# Fitting a minibinder to RegX3

The target is the bacterial sensory transduction protein RegX3: MILLLDERQQEELAQYLLERTTKTRTETMCFHLKHNWKQDSPLTEFQEGDLYICLEYRRVIVHEQEIALTIKEFDILLLLIMNPNRVFTYEVIMDLVWNEDYTYYSRKAINNHVCNLRKKLKTEPGDPDYIKSVTGIGYKFALP

The starting minibinder has 65 residues: QEFLLPRYDPSEMNEPLREAYWRLVFRNYRFLRRPGRERSEEELRRLLEDIRRFQERYEEWRRNQ

Computed backbone of the complex, before any changes:
């Protein structure tokens, strides 16, 4: 499991990475990144009905119950909720979540992860189906 | 988490700009999720350049509002 870095660790990583590039460009880039990063350091959060997601903590809550998702399940949910009602094709999901080219096995892998994700999001019988299949095309996050 | 990409409010952006923003947020997240030895300097440079291009595009859009 890969944990998100805290704010101080992220800041240290940014400086380390920037200092390993060219000196002149690194110094200019580092100044701009530090200024922008520190000024607006709130969490990236999404709330849709009873579903809450926090990117930085990789936290998913439904009806105030924290839900444990695998890395792939979380990444799929995050990708979809960032653009509600937009259909993400199987090809785009494979590219962004797996960082792999689409093959004829990709659809099954995506469908299996979405199936498990849907089950985990349904904590009560009346919970909505947040993730909708668009037959033969892909998936979308559906607003209630 | 998004220490490379400045925080923007996407609610007022036009749709192409908002989609570009969220795609960059996701790429930034995916890059940082990996252990440091699996992060390449080429990938970082590409991400930073795309962030810079987004900032220019955002500022141009903002001026035309």
């Amino acid at each position: 499991m890969i944990l998100l870095l805290d704010e101080r660790q992220q800041e240290e990583l940014a400086q380390y990475l920037l200092e390993r590039t060219t000196k002149t460009r690194t110094e200019t880039m580092c100044f701009h990144l530090k200024h922008n990063w520190k000024q607006d350091s709130p969490l990236t959060e999404f709330q849709e009905g009873d579903l809450y997601i926090c990117l930085e903590y990789r936290r998913v809550i439904v009806h105030e119950q924290e839900i444990a998702l695998t890395i792939k399940e979380f990444d799929i949910l995050l990708l979809l909720i960032m653009n509600p009602n937009r259909v993400f094709t199987y090809e785009v999901i494979m590219d962004l979540v797996w960082n792999e080219d689409y093959t004829y096995y990709s659809r099954k892998a995506i469908n299996n992860h979405v199936c498990n994700l849907r089950k985990k999001l349904k904590t009560e019988p009346g919970d909505p189906d947040y993730i909708k299949s668009v037959t033969g095309i892909g998936y979308k996050f559906a607003l209630p | 988490q998004e220490f490379l990409l400045p925080r923007y409010d996407p609610s007022e952006m036009n749709e192409p700009l908002r989609e570009a923003y969220w795609r960059l947020v996701f790429r930034n997240y995916r890059f940082l999720r990996r252990p440091g030895r699996e992060r390449s300097e080429e990938e970082l440079r590409r991400l930073l350049e795309d962030i810079r291009r987004f900032q220019e595009r955002y500022e141009e859009w903002r001026r035309n509002q």

The site centres on a hydrophobic patch formed by target L78, L79, M82 and L96, bordered by the target's charged R58, D75 and R86. The binder lays its first helix across it, presenting W22, F26 and Y29, while its opening loop and second helix touch nearby surfaces.

None of these binders has been made or tested, so every structure and binding outcome is computed. Residues belong to the binder unless marked as the target's.

## The first helix and opening loop

R30 hydrogen-bonds to the backbone of target D95 and L96 and rests against target N99. Would swapping the starting design for the R30V candidate improve binding?

Prediction: Yes, a large improvement. V30 only grazes target L96, but W22 gains contact with target T44, and R27 with target L96. A smaller side chain may let the helix settle more snugly. This becomes the running best.

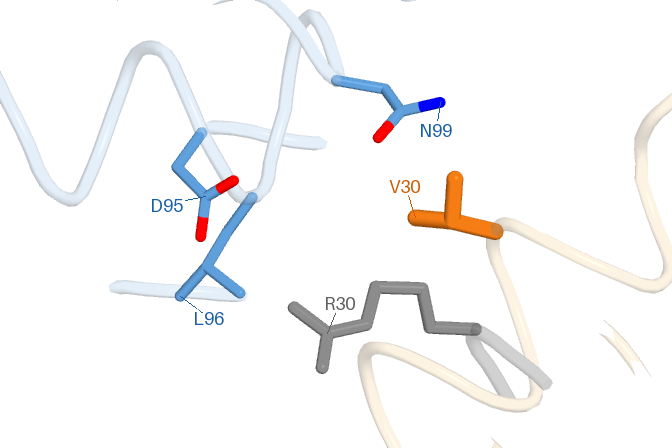
R30V beside target D95, L96 and N99, with the old side chain gray, the new one orange and target residues blue. In every panel, a dashed line is a polar contact in that particular model; only those that persist from model to model count as bonds in the text.

E2 brushes target L3 and L5, while R7 touches target P42 and hydrogen-bonds to target L43 and T44. V30 and L44 graze target L96 and E12, respectively. True or false: E2P/R7Y/V30I/L44F changes binding very little.

Prediction: False; binding improves. In a shifted pose, P2 brushes target N36, Y7 meets target P42, I30 meets target D75, and F44 lies against target Y16 and L17. Added hydrophobic contact may help, though no edit is isolated. All four carry forward.

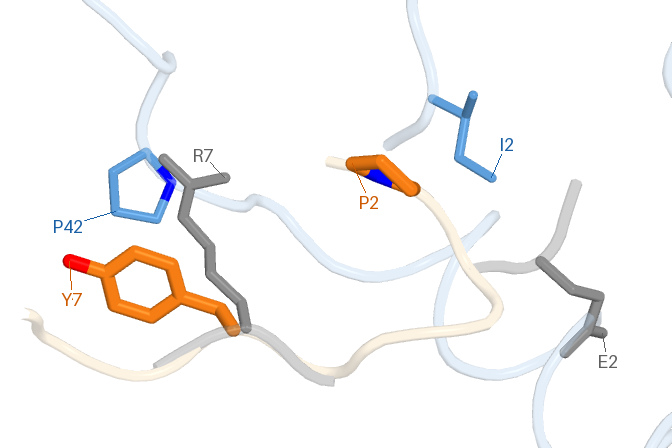
R7Y and E2P near target I2 and P42, with the old binder laid onto the new pose.

A20 has no steady contact with the target. Is the binder worse after A20E than the running best?

Prediction: Yes, it binds far worse. No reliable bound arrangement emerges, and the contacts do not explain why. The edit is dropped.

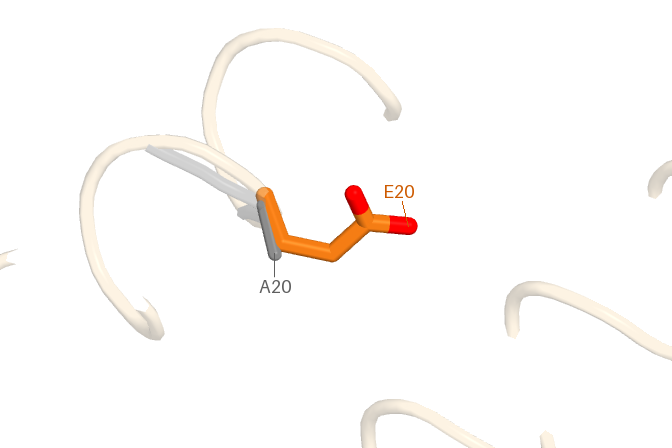
A20E laid onto the earlier design's pose, with no target residue close enough to draw.

R23 touches target L96 but sits near target R86, another positive charge. I30 contacts target D75, and Q55 has no steady partner. How would R23I/I30V/Q55A change the interaction?

Prediction: It would strengthen it. The pose shifts, I23 settles against target F88, V30 grazes target L96, and A55 stays free. Trading charge repulsion for hydrophobic contact is a plausible reason, although the edits come together. This is the new running best.

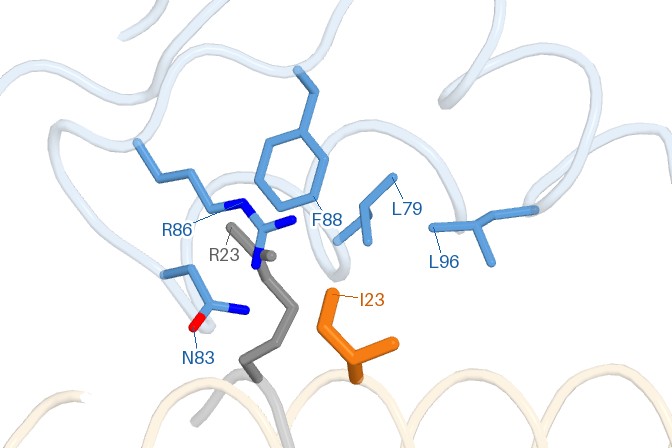
R23I among target L79, N83, R86, F88 and L96.

Q1 lightly touches the target's N-terminal region and target W37, R27 leans on target L96, and R34 on target N99. Would switching to Q1T/R27Y/R34I improve on the running best?

Prediction: No, a large setback. The candidate finds no convincing placement and is set aside. The flexible arginines may suit this edge better than their replacements, but the cause is unresolved.

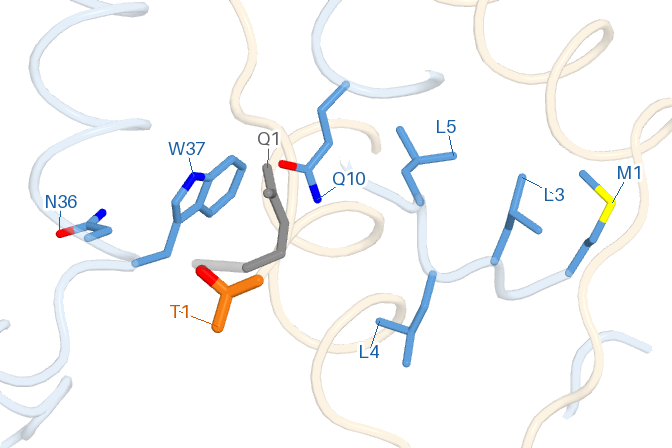
Q1T with nearby target residues, including M1, L3, L5, Q10 and W37.

## The flanks of the hydrophobic patch

E19 skims target N83 and R86, I23 contacts target F88, and F44 now rests on target L13. True or false: E19N/I23Q/F44Y makes little difference to binding.

Prediction: False; binding deteriorates. N19 contacts target N83, and Q23 hydrogen-bonds to target R86 and touches target L96, but Y44 has no steady partner. The new contacts may not repay the lost hydrophobic ones. The running best stands.

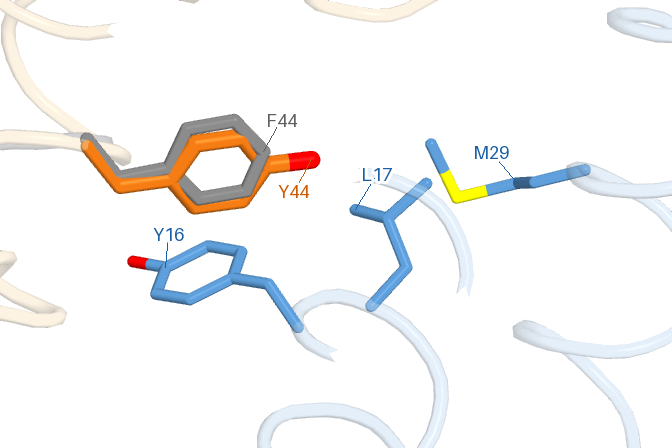
F44Y near target Y16, L17 and M29, with the old binder laid onto the new pose.

R27 touches target L96, L32 touches target L5, E43 hydrogen-bonds to target N99, and R45 has no steady contact. Is the binder worse after R27W/L32M/E43Q/R45Q?

Prediction: Yes, it binds much worse, with no dependable pose to inspect. Disturbing several peripheral contacts at once may be too much, but no single edit can be blamed. None is kept.

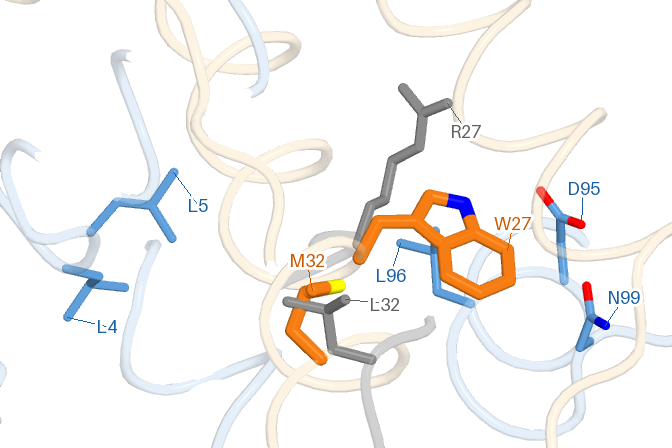
L32M and R27W with target L4, L5, D95, L96 and N99.

Y7 rests on target P42, and W22 nestles against target T44, F46 and M82. R45 and E56 lack steady partners. How would Y7S/W22S/R45N/E56W change the interaction?

Prediction: It would weaken it greatly. S7 brushes target N36, S22 hydrogen-bonds to target N83, and the other two remain unengaged. The pose shifts and R33 loses its salt bridge to target D75. Serines probably cannot replace the broad aromatic surfaces, and the candidate is dropped.

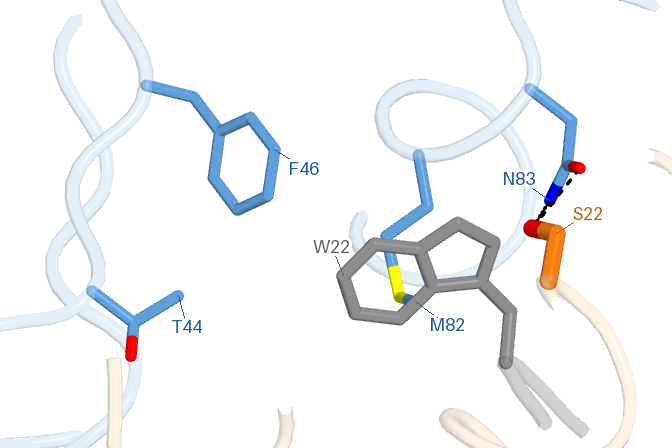
W22S beside target T44, F46, M82 and N83.

A20 still has no steady partner in the current running best. Would adopting A20E on this background improve binding?

Prediction: No, it is a lateral change, and is not kept. E20 makes no lasting contact, though E19 gains one with target N83. The same edit was very costly earlier, which suggests that its effect depends on the surrounding sequence.

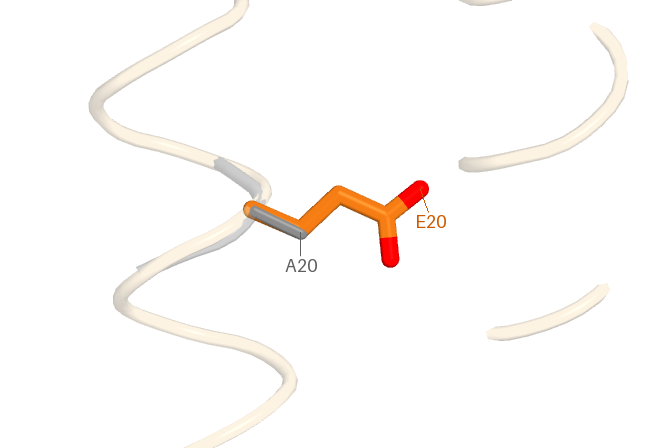
A20E with the old binder laid onto the new pose and no target residue close enough to draw.

V30 grazes target L96, F44 sits against target L13, and A55 is free. True or false: V30P/F44L/A55Q leaves binding nearly unchanged.

Prediction: False; binding deteriorates sharply, and no trustworthy pose emerges. Proline lacks the backbone hydrogen that a helix uses for bonding, so it may distort the first helix, though losing the F44 ring could also matter. The running best stays.

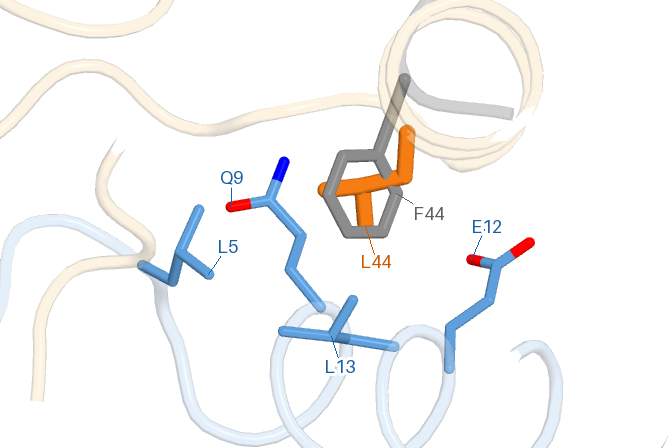
F44L laid onto the earlier design's pose, near target L5, Q9, E12 and L13.

E19 skims target N83 and R86, W22 lies against target T44, F46 and M82, and R52 brushes target T21 and M29. Is E19H/W22I/R52S a worse binder than the running best?

Prediction: Yes, far worse. H19 hydrogen-bonds to target N83 and R86, I22 contacts target M82 and N83, and S52 is unengaged. The shifted pose also separates Y7 from target P42 and Y29 from target F74. As with serine, losing tryptophan's reach may outweigh new hydrogen bonds. These edits are discarded.

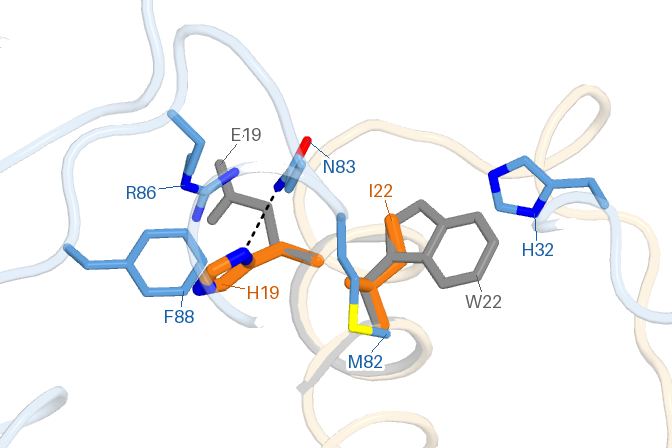
W22I and E19H near target H32, M82, N83, R86 and F88, with the old binder laid onto the new pose.

## Polar contacts on both helices

E43 hydrogen-bonds to target N99, R45 is free, and R52 lightly touches target T21 and M29. How would E43Q/R45E/R52Q change the interaction?

Prediction: It would weaken it. E45 gains a salt bridge with target R25, but Q43 only grazes target N99 and Q52 loses touch. The bridge apparently fails to offset those losses, so the running best holds.

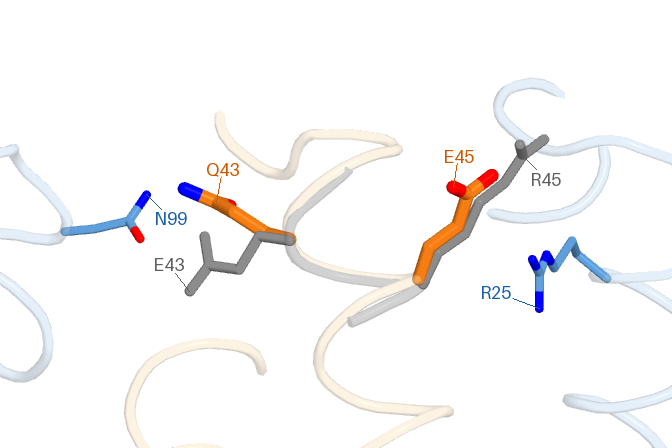
R45E and E43Q with target R25 and N99, the old binder laid onto the new pose.

Y29 lies against target L55, F74, D75 and L78 and hydrogen-bonds to target R58 and D75. I23 touches target F88, L48 touches target L13 and Y16, and E56 is free. Would I23A/Y29E/L48Y/E56K improve on the running best?

Prediction: No, a major setback. The binder adopts a different pose, with E29 against target M29, A23 skimming target L96, and Y48 and K56 unengaged. Glutamate probably suits the tyrosine's hydrophobic niche poorly, especially beside acidic target D75, though the other edits may contribute. Nothing carries forward.

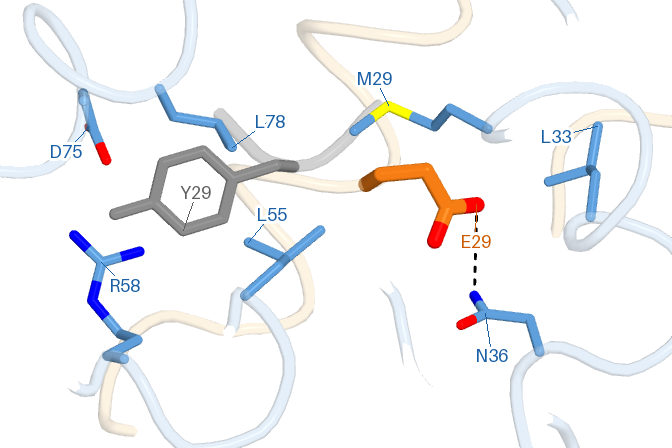
Y29E with target M29, L33, N36, L55, R58, D75 and L78.

E43 reaches from the second helix to hydrogen-bond with target N99. True or false: E43L alone changes binding very little.

Prediction: False; binding deteriorates. L43 finds no steady partner, the pose shifts, and R34 replaces R33 in the salt bridge to target D75. The lost hydrogen bond may help position the binder, so E43 stays.

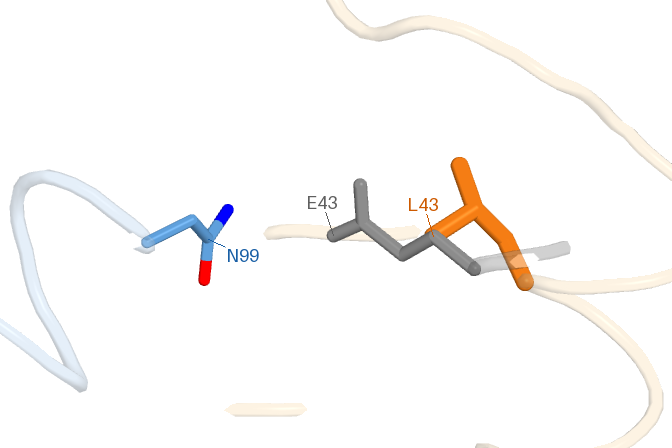
E43L beside target N99.

R33 touches target I71 and pairs with target D75, despite the nearby positive charges of target R58 and K72. E19 skims target N83 and R86, and R45 is free. Is the binder worse after E19D/R33E/R45E?

Prediction: Yes, it binds far worse. The pose shifts, D19 just reaches target N83, and neither E33 nor E45 holds a contact. Reversing the charge that faced target D75 is a likely cause, though it is not isolated. The candidate is dropped.

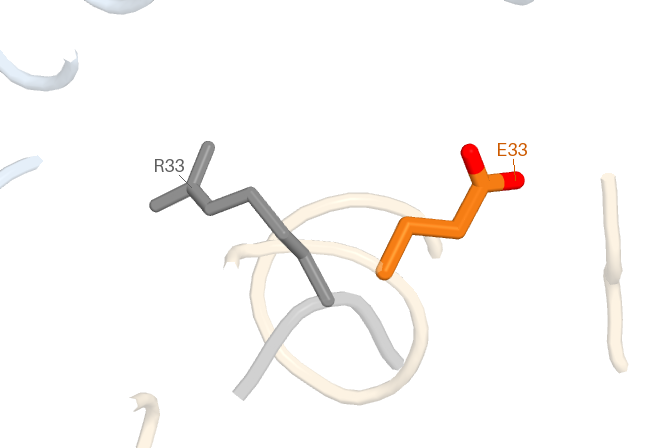
R33E with the old binder laid onto the new pose and no target residue close enough to draw.

Y29 combines ring contacts with hydrogen bonds to target R58 and D75. How would Y29F, which removes only the hydroxyl, change the interaction?

Prediction: It would weaken it. F29 contacts target L55, R58, F74 and L78, but the hydrogen bonds vanish, the pose shifts, and L32 leaves target L5. The hydroxyl appears to secure the ring against the site's charged border. Y29 stays.

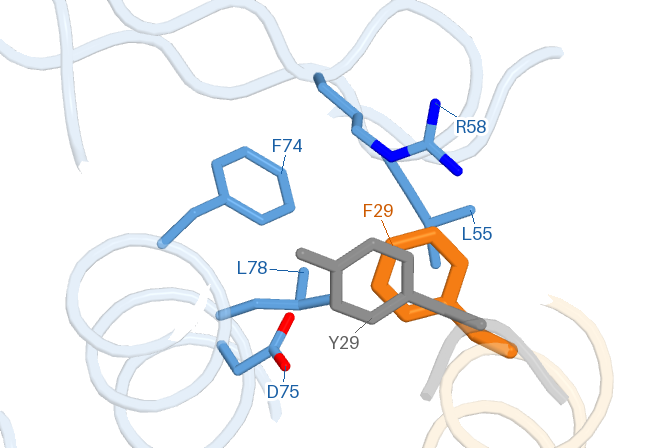
Y29F among target L55, R58, F74, D75 and L78.

## The loop at the interface's edge

L5, in the binder's opening loop, has no steady target contact. Would swapping the running best for L5I improve binding?

Prediction: No, it is a lateral change. I5 is equally unengaged, so this conservative edit probably has little to disturb. It is not kept.

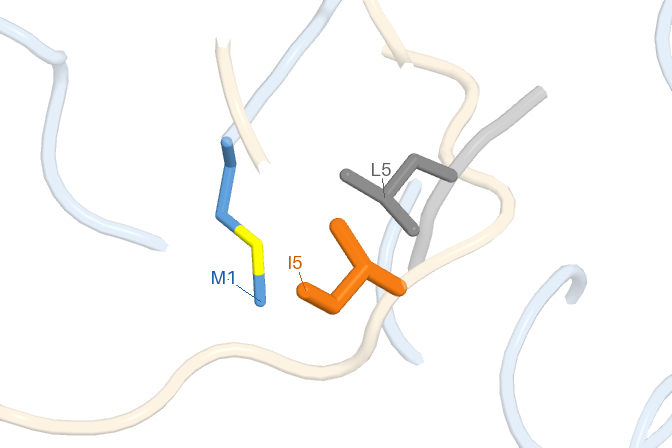
L5I near target M1.

## The whole interface

The best design overall carries E2P/R7Y/R23I/R30V/L44F/Q55A and is predicted to bind far better than the start, with a confidently modelled interface.

Its sequence is: QPFLLPYYDPSEMNEPLREAYWILVFRNYVFLRRPGRERSEEEFRRLLEDIRRFAERYEEWRRNQ

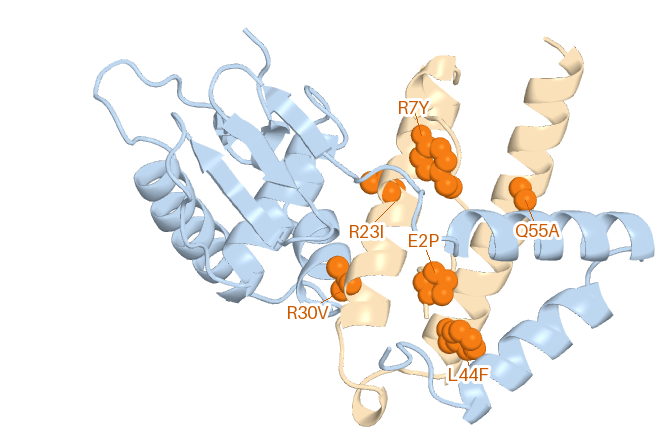
The final complex, with the target pale blue, the binder pale orange and side chains that differ from the start as orange spheres.

The predictions favor an aromatic face on the first helix: W22 against target T44, F46 and M82, F26 on the central hydrophobic patch, and Y29 with its hydroxyl bonded to target R58 and D75. The evidence is most direct for Y29, since W22 changes only alongside other edits and F26 is never varied.

Around that face, they favor a compact hydrophobic residue such as valine over arginine at position 30, and a glutamate at 43 that can hydrogen-bond to target N99. Grouped edits also point to hydrophobic I23 near target F88, F44 and L48 near target L13, and a positive R33 paired with target D75.

They disfavor shrinking W22, stripping the hydroxyl from Y29, putting proline in the first helix or placing negative charge opposite target D75. In these models, new polar contacts at the rim do not rescue a candidate that gives up its aromatic anchors.